# Designing an antibody against VNG_1110C

Target, protein VNG_1110C from Halobacterium salinarum: MGDPAAYRDSTQIVLPVGTLEDIEVDLEAEFMVSVFRPTDAEIVRIIGSPVVIKEVTEFLTRHGVHMP

Starting antibody Fv, each chain numbered sequentially: VH: QVQLVQSGAEVKKPGASVKVSCKAFGYISDVGYIHWVRQAPGQGLEWVGWIMGDSGRTRYAQKFQGRVTMTRDTSISTAYMELSRLRSDDTAVYYCARRERVDGSWRRSWGQGTMVTVSS VL: DIQMTQSPSSVSASVGDRVTIACQASQYVKNRVNWYQQRPGKAPQLLIYKAKRLSSGVPSRFSGSGSGTDFTLTINSLQPEDFATYYCQQTKGRTYTFGGGTKLEIK

This is the structural model for those sequences.
Amino acid sequence: MGDPAAYRDSTQIVLPVGTLEDIEVDLEAEFMVSVFRPTDAEIVRIIGSPVVIKEVTEFLTRHGVHMP
Amino acid sequence: QVQLVQSGAEVKKPGASVKVSCKAFGYISDVGYIHWVRQAPGQGLEWVGWIMGDSGRTRYAQKFQGRVTMTRDTSISTAYMELSRLRSDDTAVYYCARRERVDGSWRRSWGQGTMVTVSS
Amino acid sequence: DIQMTQSPSSVSASVGDRVTIACQASQYVKNRVNWYQQRPGKAPQLLIYKAKRLSSGVPSRFSGSGSGTDFTLTINSLQPEDFATYYCQQTKGRTYTFGGGTKLEIK
Repeated sequence: MGDPAAYRDSTQIVLPVGTLEDIEVDLEAEFMVSVFRPTDAEIVRIIGSPVVIKEVTEFLTRHGVHMP
Repeated sequence: QVQLVQSGAEVKKPGASVKVSCKAFGYISDVGYIHWVRQAPGQGLEWVGWIMGDSGRTRYAQKFQGRVTMTRDTSISTAYMELSRLRSDDTAVYYCARRERVDGSWRRSWGQGTMVTVSS
Repeated sequence: DIQMTQSPSSVSASVGDRVTIACQASQYVKNRVNWYQQRPGKAPQLLIYKAKRLSSGVPSRFSGSGSGTDFTLTINSLQPEDFATYYCQQTKGRTYTFGGGTKLEIK
């Protein structure tokens, strides 16, 4: 079930802070993305090109993340 | 309740190859990572690489690039690690490992280890 | 590769003691550090993942702390079964690396 703060578009995925804790690999190590947590935010942001964001979306879905 | 069973000990000469298998019982899933870790006698742990069960995508430690190949056969829940051009400092116990979800947390299941001895 | 420098290499302690083991990464690893326990002749067992999260079935006397480059495993009220070798491992980079290990011996 999606979190109210979660969303995505062609160049980013926004997820609640704890969402990626079950993902073993570091997304920045495996994909051409930047992952950061805005100051004092309860979200994490994944930024990349449309092609890479699609790849990351498919990866996260396959590994059990509920995508917005 | 994942149980990992590895193939038996191997004795090899320098220059040969070895292929170690790791069969999973109990938790049968194509998703997840199978890690390979080795330990030379009396030494610490060394990560060799991982293979994703669902895609076959791999990542190898730099020192093994070009000498290691990891594969899997999802139909029999088995992962393989092949190491070529063996040398004496490849003598080690080789472990496979994967994680499992237990009561909202994670545990790591390990094979029993496969001793590979490389001697002239 | 990211280097993991683990200290001390060995420690002698008594049952009931509090023991602290340190691990330092050569570059930023966020919270991507695991801790393992290995008893002689056995495969390692995961204690802590993502720096602070207890693996399933691990007693609460084990705890992890740290982020970035400096990490600590703490064992409160040491028990006889805790005498083993402990390893940290970073999982931030494209390749993973273990620390050199800390052997915990009974005094």

All structures and binding outcomes here are computed, not measured.

## Design 1

Q: Heavy-chain Gly53 and light-chain Lys52 make no lasting target contact. After Gly53Pro and Lys52Ser, how well does the antibody bind?

A: About as well as before, by prediction, so the starting antibody remains the template. Neither new residue engages the target, which may explain the tolerance.

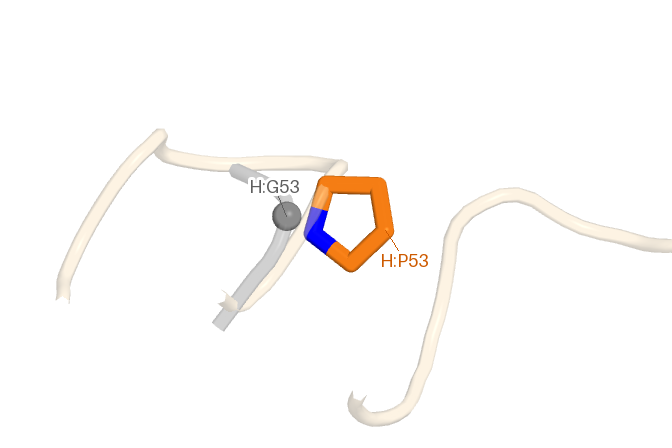
Heavy-chain Gly53Pro, old side chain gray and new orange, with no target residue (blue in other close-ups) near enough to draw. Only one of the repeated predictions is pictured each time, with dashes for its possible hydrogen bonds; the description keeps to bonds found in a majority of the models.

## Design 2

Q: Heavy-chain Arg99 hydrogen-bonds to the target's Asp22 backbone and rests against Glu24. Does Arg99Gln increase binding, decrease it or leave it unchanged?

A: Predicted binding is essentially unchanged, and the template stays. Glutamine loses the packing but keeps the hydrogen bond, apparently enough here.

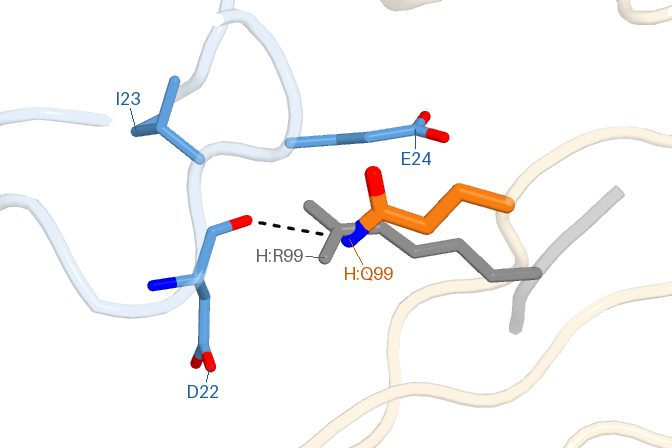
Heavy-chain Arg99Gln beside target Asp22, Ile23 and Glu24.

## Design 3

Q: Heavy-chain Met52 touches target Phe59, while heavy-chain Arg99 meets target Asp22 and Glu24. Is binding worse after Met52Ala with Arg99Gln?

A: No, it is predicted to be far better, and this becomes the template. Ala52 has no stable contact, and Gln99 lies against Glu24. Since Arg99Gln alone was neutral, Met52Ala probably drives the gain, perhaps by relieving crowding.

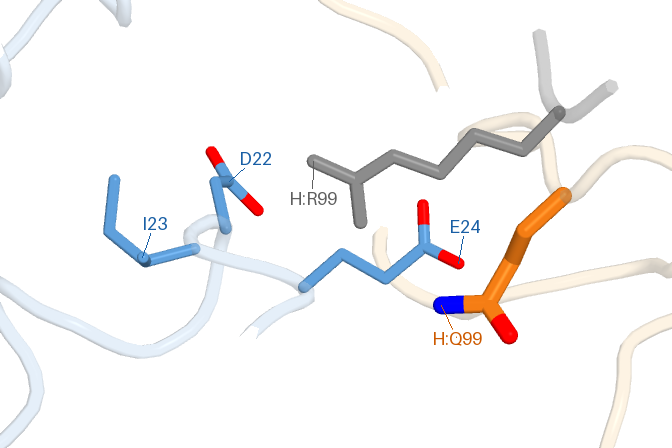
Heavy-chain Arg99Gln with target Asp22, Ile23 and Glu24.

## Design 4

Q: Heavy-chain Val31 touches target His63, and heavy-chain Arg101 forms a salt bridge with target Asp22. How does binding fare after Val31Asn and Arg101Tyr?

A: The prediction is far worse, and both are dropped. The antibody cannot be placed reliably on the target. Losing either the nonpolar contact or the charge pair could be responsible.

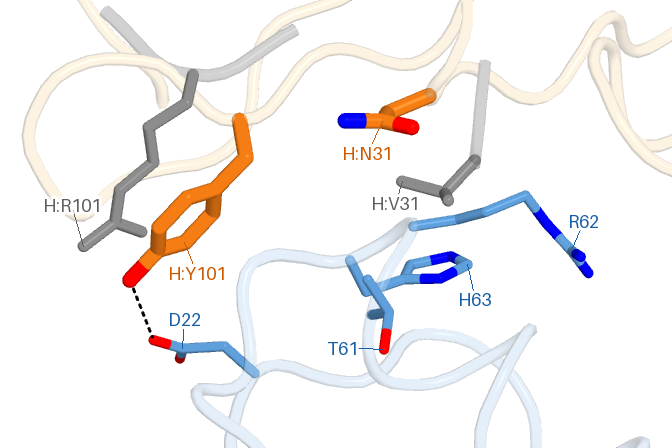
Heavy-chain Val31Asn and Arg101Tyr near target Asp22, Arg62 and His63, with the old binder overlaid on the new pose.

## Design 5

Q: Heavy-chain Val31 meets target His63, and light-chain Lys30 grazes target Val35. What effect do Val31Trp and Lys30Ser have?

A: Predicted binding decreases sharply, so the template stands. Neither replacement holds a target contact. Tryptophan may be too bulky for valine's place, though the two changes cannot be separated.

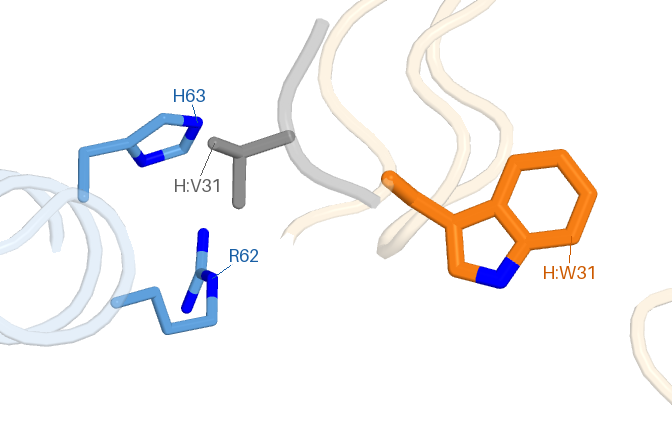
Heavy-chain Val31Trp beside target Arg62 and His63.

## Design 6

Q: Heavy-chain Tyr33 lies against target Glu24 and Val25. Does Tyr33Phe make a worse binder?

A: Yes, far worse in the prediction, and tyrosine stays. Phenylalanine keeps both contacts and adds target Phe59 and His63, so the contacts do not explain the drop. The missing hydroxyl may suit this partly polar site.

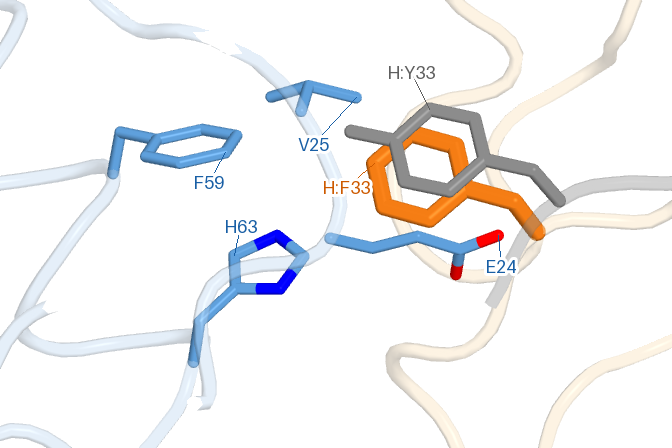
Heavy-chain Tyr33Phe among target Glu24, Val25, Phe59 and His63.

## Design 7

Q: Neither heavy-chain Ala52 nor light-chain Ser55 steadily touches the target. How well does the antibody bind after Ala52Ile and Ser55Glu?

A: It is expected to bind far less well, and neither is kept. No dependable pose emerges. Isoleucine may restore crowding, or the acidic target may repel the added glutamate.

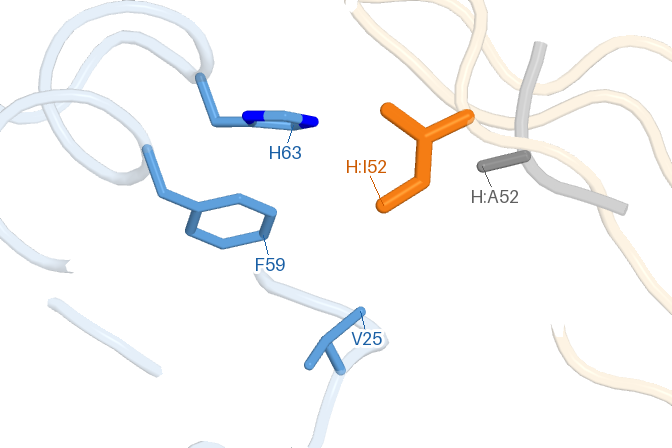
Heavy-chain Ala52Ile near target Val25, Phe59 and His63.

## Design 8

Q: Heavy-chain Asp54 forms a salt bridge with target Arg62. Is binding increased, decreased or unchanged by Asp54Ser?

A: Greatly decreased, by prediction, so aspartate stays. The antibody's placement becomes uncertain. Neutral serine cannot supply the charge pair, which probably helps anchor this loop.

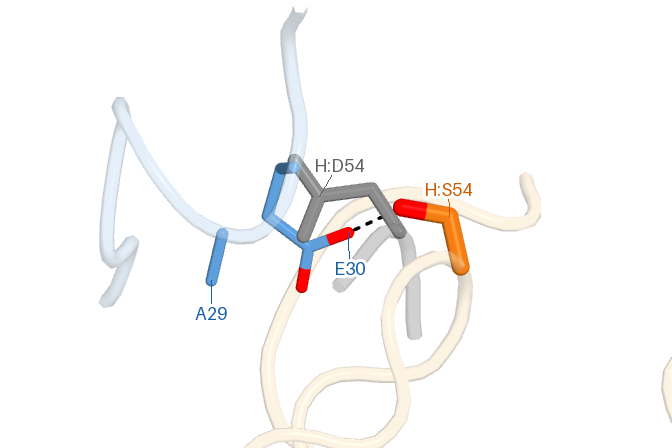
Heavy-chain Asp54Ser near target Ala29 and Glu30, with the old binder overlaid on the new pose.

## Design 9

Q: Heavy-chain Arg59 pairs its charge with target Glu30. Is the antibody worse than the template after Arg59Tyr?

A: Yes, modelled binding is weaker, and the change is discarded. Tyrosine rests against Glu30, but packing seems a poor substitute for a salt bridge.

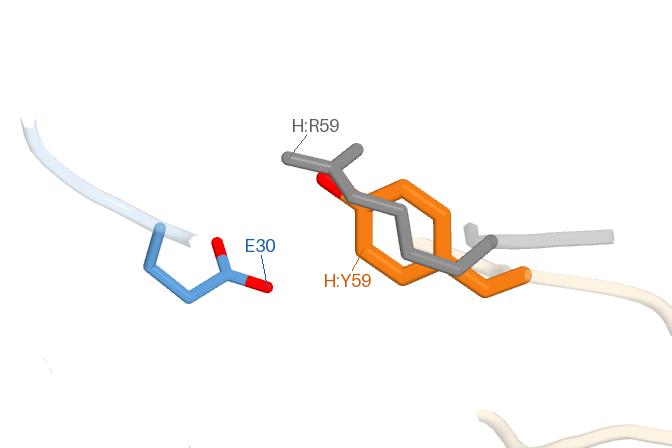
Heavy-chain Arg59Tyr beside target Glu30.

## Design 10

Q: Light-chain Lys50 hydrogen-bonds to the backbone of target Glu21. How well does the antibody bind after Lys50Tyr?

A: About as well as before, as computed, and the template is retained. Tyrosine trades the hydrogen bond for packing against Glu21, apparently an even exchange.

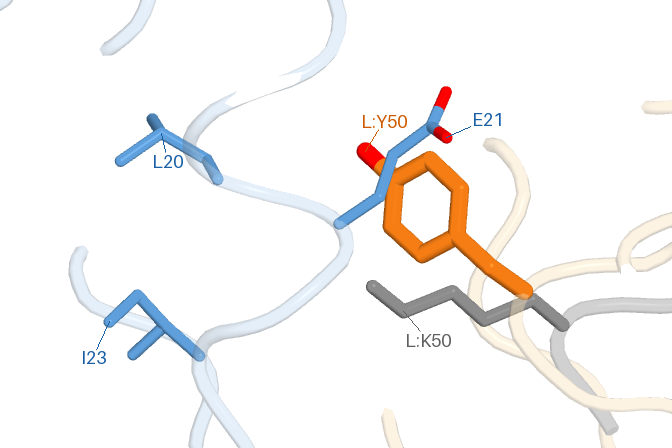
Light-chain Lys50Tyr beside target Leu20, Glu21 and Ile23.

## Design 11

Q: Heavy-chain Tyr33 touches target Glu24 and Val25, while light-chain Ser55 has no regular target partner. How do Tyr33Phe and Ser55Glu together affect binding?

A: Predicted binding falls steeply, and both are rejected. The complex has no trustworthy pose. Tyr33Phe was very costly alone, so this says little about Ser55Glu.

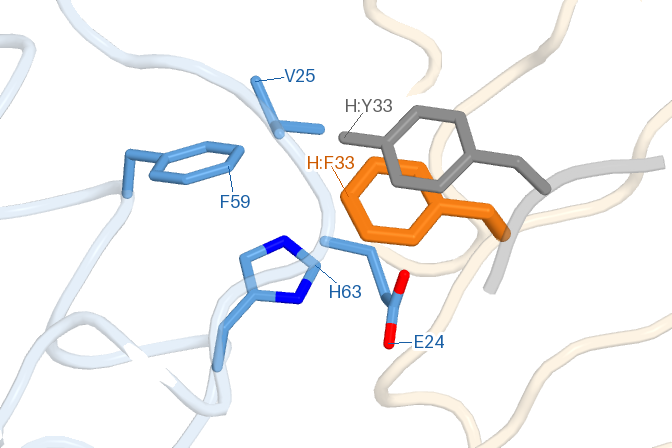
Heavy-chain Tyr33Phe with target Glu24, Val25, Phe59 and His63.

## Design 12

Q: Heavy-chain Arg59His replaces an arginine salt-bridged to target Glu30. Does binding suffer?

A: Yes, it is predicted to be worse, and arginine stays. Histidine hydrogen-bonds to Glu30 and packs against it, but is shorter and mostly neutral. Taken with the tyrosine result, this suggests that charge and reach matter here.

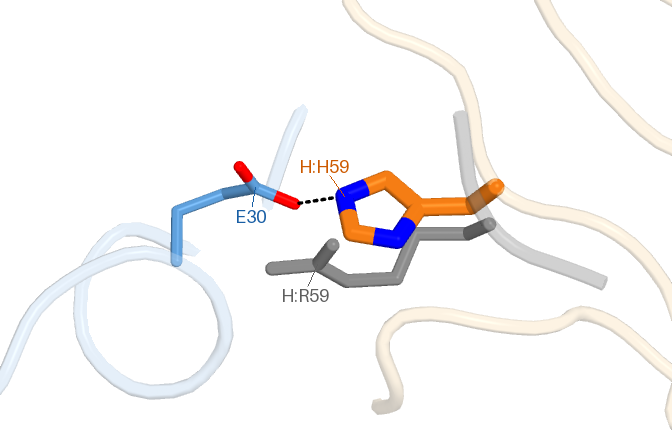
Heavy-chain Arg59His beside target Glu30.

## Design 13

Q: Light-chain Lys30 brushes target Val35, and light-chain Arg32 bonds to the target's Glu24 backbone and Asp26 carboxylate. How does binding fare after Lys30Leu and Arg32Trp?

A: The prediction is about the same, leaving the template in place. Leucine meets target Arg37, and tryptophan covers target Glu24, Val25 and Asp26. Added packing may offset the lost polar bonds.

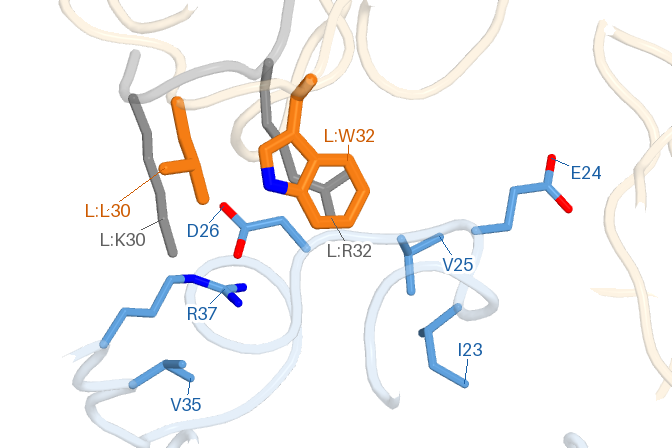
Light-chain Lys30Leu and Arg32Trp with target Glu24, Val25, Asp26, Val35 and Arg37.

## Design 14

Q: Heavy-chain Gln99 rests against target Glu24. Does the reversal Gln99Arg raise binding, lower it or leave it unchanged?

A: It raises predicted binding, giving a new template that differs from the start only by heavy-chain Met52Ala. Arginine keeps the packing, regains the backbone bond to target Asp22 and forms a salt bridge with Glu24. Arg99 lacked that bridge in the starting antibody, which may be why glutamine matched it there.

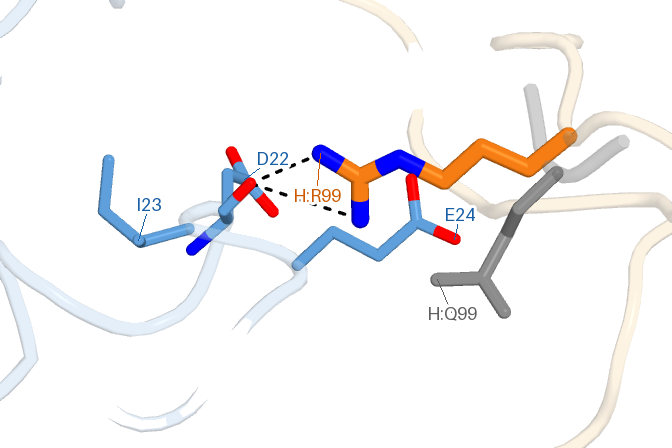
Heavy-chain Gln99Arg beside target Asp22, Ile23 and Glu24.

## Design 15

Q: Light-chain Arg32 hydrogen-bonds to the target backbone at Glu24 and Val25 and pairs with target Asp26. Is Arg32Lys worse?

A: No, expected binding is about the same, and the template stands. Lysine keeps only the Asp26 salt bridge, suggesting that the backbone bonds are dispensable.

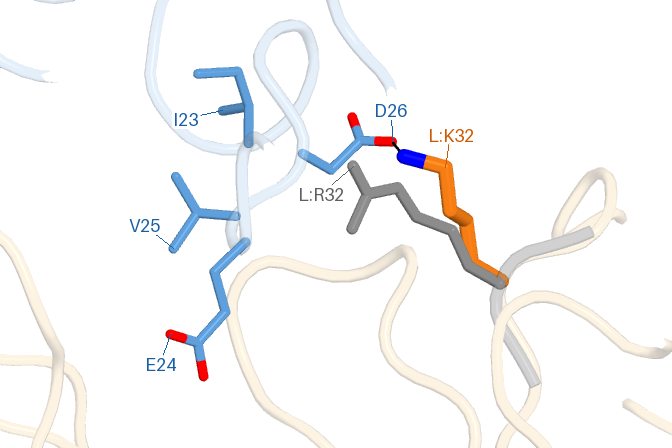
Light-chain Arg32Lys beside target Ile23, Glu24, Val25 and Asp26.

## Design 16

Q: Light-chain Lys50 donates a hydrogen bond to the target's Glu21 backbone. How well does the antibody bind after Lys50Val?

A: Better than before, by prediction, and this becomes the template. Valine packs against Glu21, and light-chain Arg32 gains a backbone bond to target Ile23. Tyrosine also packed here without benefit, so valine's compactness may be what helps.

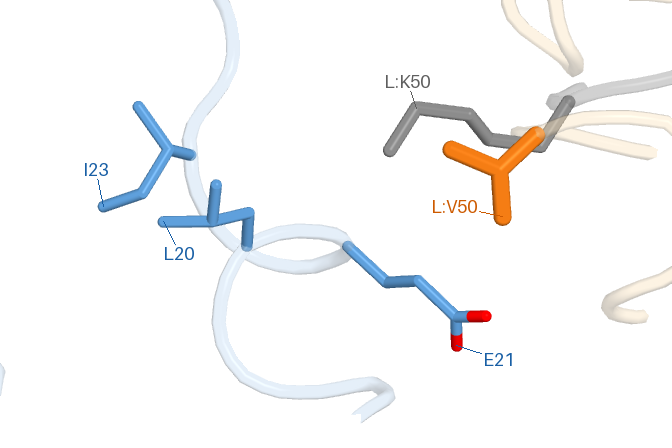
Light-chain Lys50Val beside target Leu20, Glu21 and Ile23.

## Design 17

Q: Heavy-chain Tyr33 now touches target Glu24, Val25 and His63. What does Tyr33Arg do to binding?

A: Computed binding decreases greatly, and tyrosine is kept. No reliable arrangement of the complex appears. Despite the acidic residues nearby, a flexible, positive side chain seems unable to replace the hydroxyl-bearing ring.

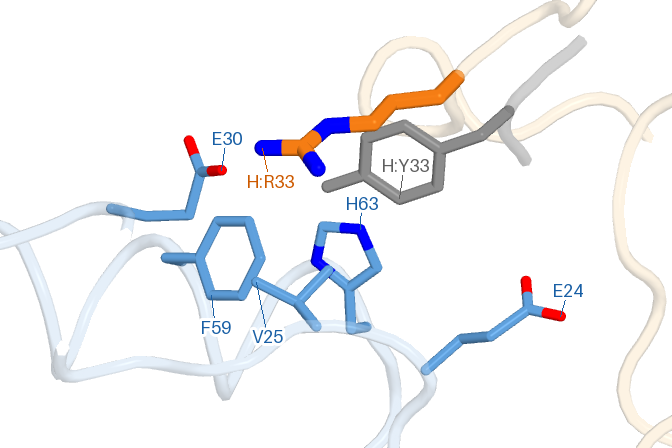
Heavy-chain Tyr33Arg among target Glu24, Val25, Glu30, Phe59 and His63.

## What this target wants from a binder

Design 16 is the best overall. It carries heavy-chain Met52Ala and light-chain Lys50Val, has a confidently modelled interface, and is predicted to bind far better than the start.

Final sequence: VH: QVQLVQSGAEVKKPGASVKVSCKAFGYISDVGYIHWVRQAPGQGLEWVGWIAGDSGRTRYAQKFQGRVTMTRDTSISTAYMELSRLRSDDTAVYYCARRERVDGSWRRSWGQGTMVTVSS VL: DIQMTQSPSSVSASVGDRVTIACQASQYVKNRVNWYQQRPGKAPQLLIYVAKRLSSGVPSRFSGSGSGTDFTLTINSLQPEDFATYYCQQTKGRTYTFGGGTKLEIK

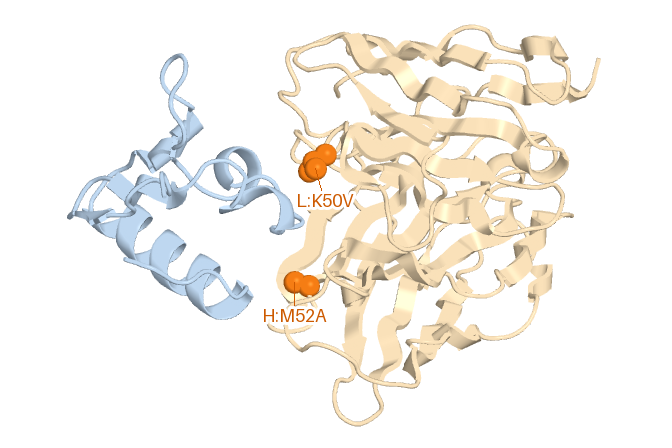
The final complex, target pale blue and binder pale orange, with side chains that differ from the start as orange spheres.

The predictions favor positive side chains along the target's acidic stretch. Heavy-chain Arg57 and Arg59 pair with target Glu30, Arg99 and Arg108 with target Glu24, and Arg101 with target Asp22. Light-chain Arg53 meets target Glu21, while light-chain Lys30, Arg32 and Lys92 cover target Asp26 and Glu28. Single changes support heavy-chain Arg59 and, alongside Ala52, Arg99, whereas light-chain positions 30 and 32 are more forgiving. With the charges reversed, heavy-chain Asp54 should stay acidic opposite target Arg62.

Near target Val25, Phe59 and His63, the predictions favor tyrosine at heavy-chain 33 and a small residue at heavy-chain 52. Beside target Glu21, they favor compact, nonpolar valine at light-chain 50.

They argue against removing the heavy-chain Tyr33 hydroxyl, putting arginine there, or neutralizing heavy-chain 54 or 59. Replacing heavy-chain Val31 or Arg101, or adding light-chain Glu55, also looks risky, though each was tested only alongside another change.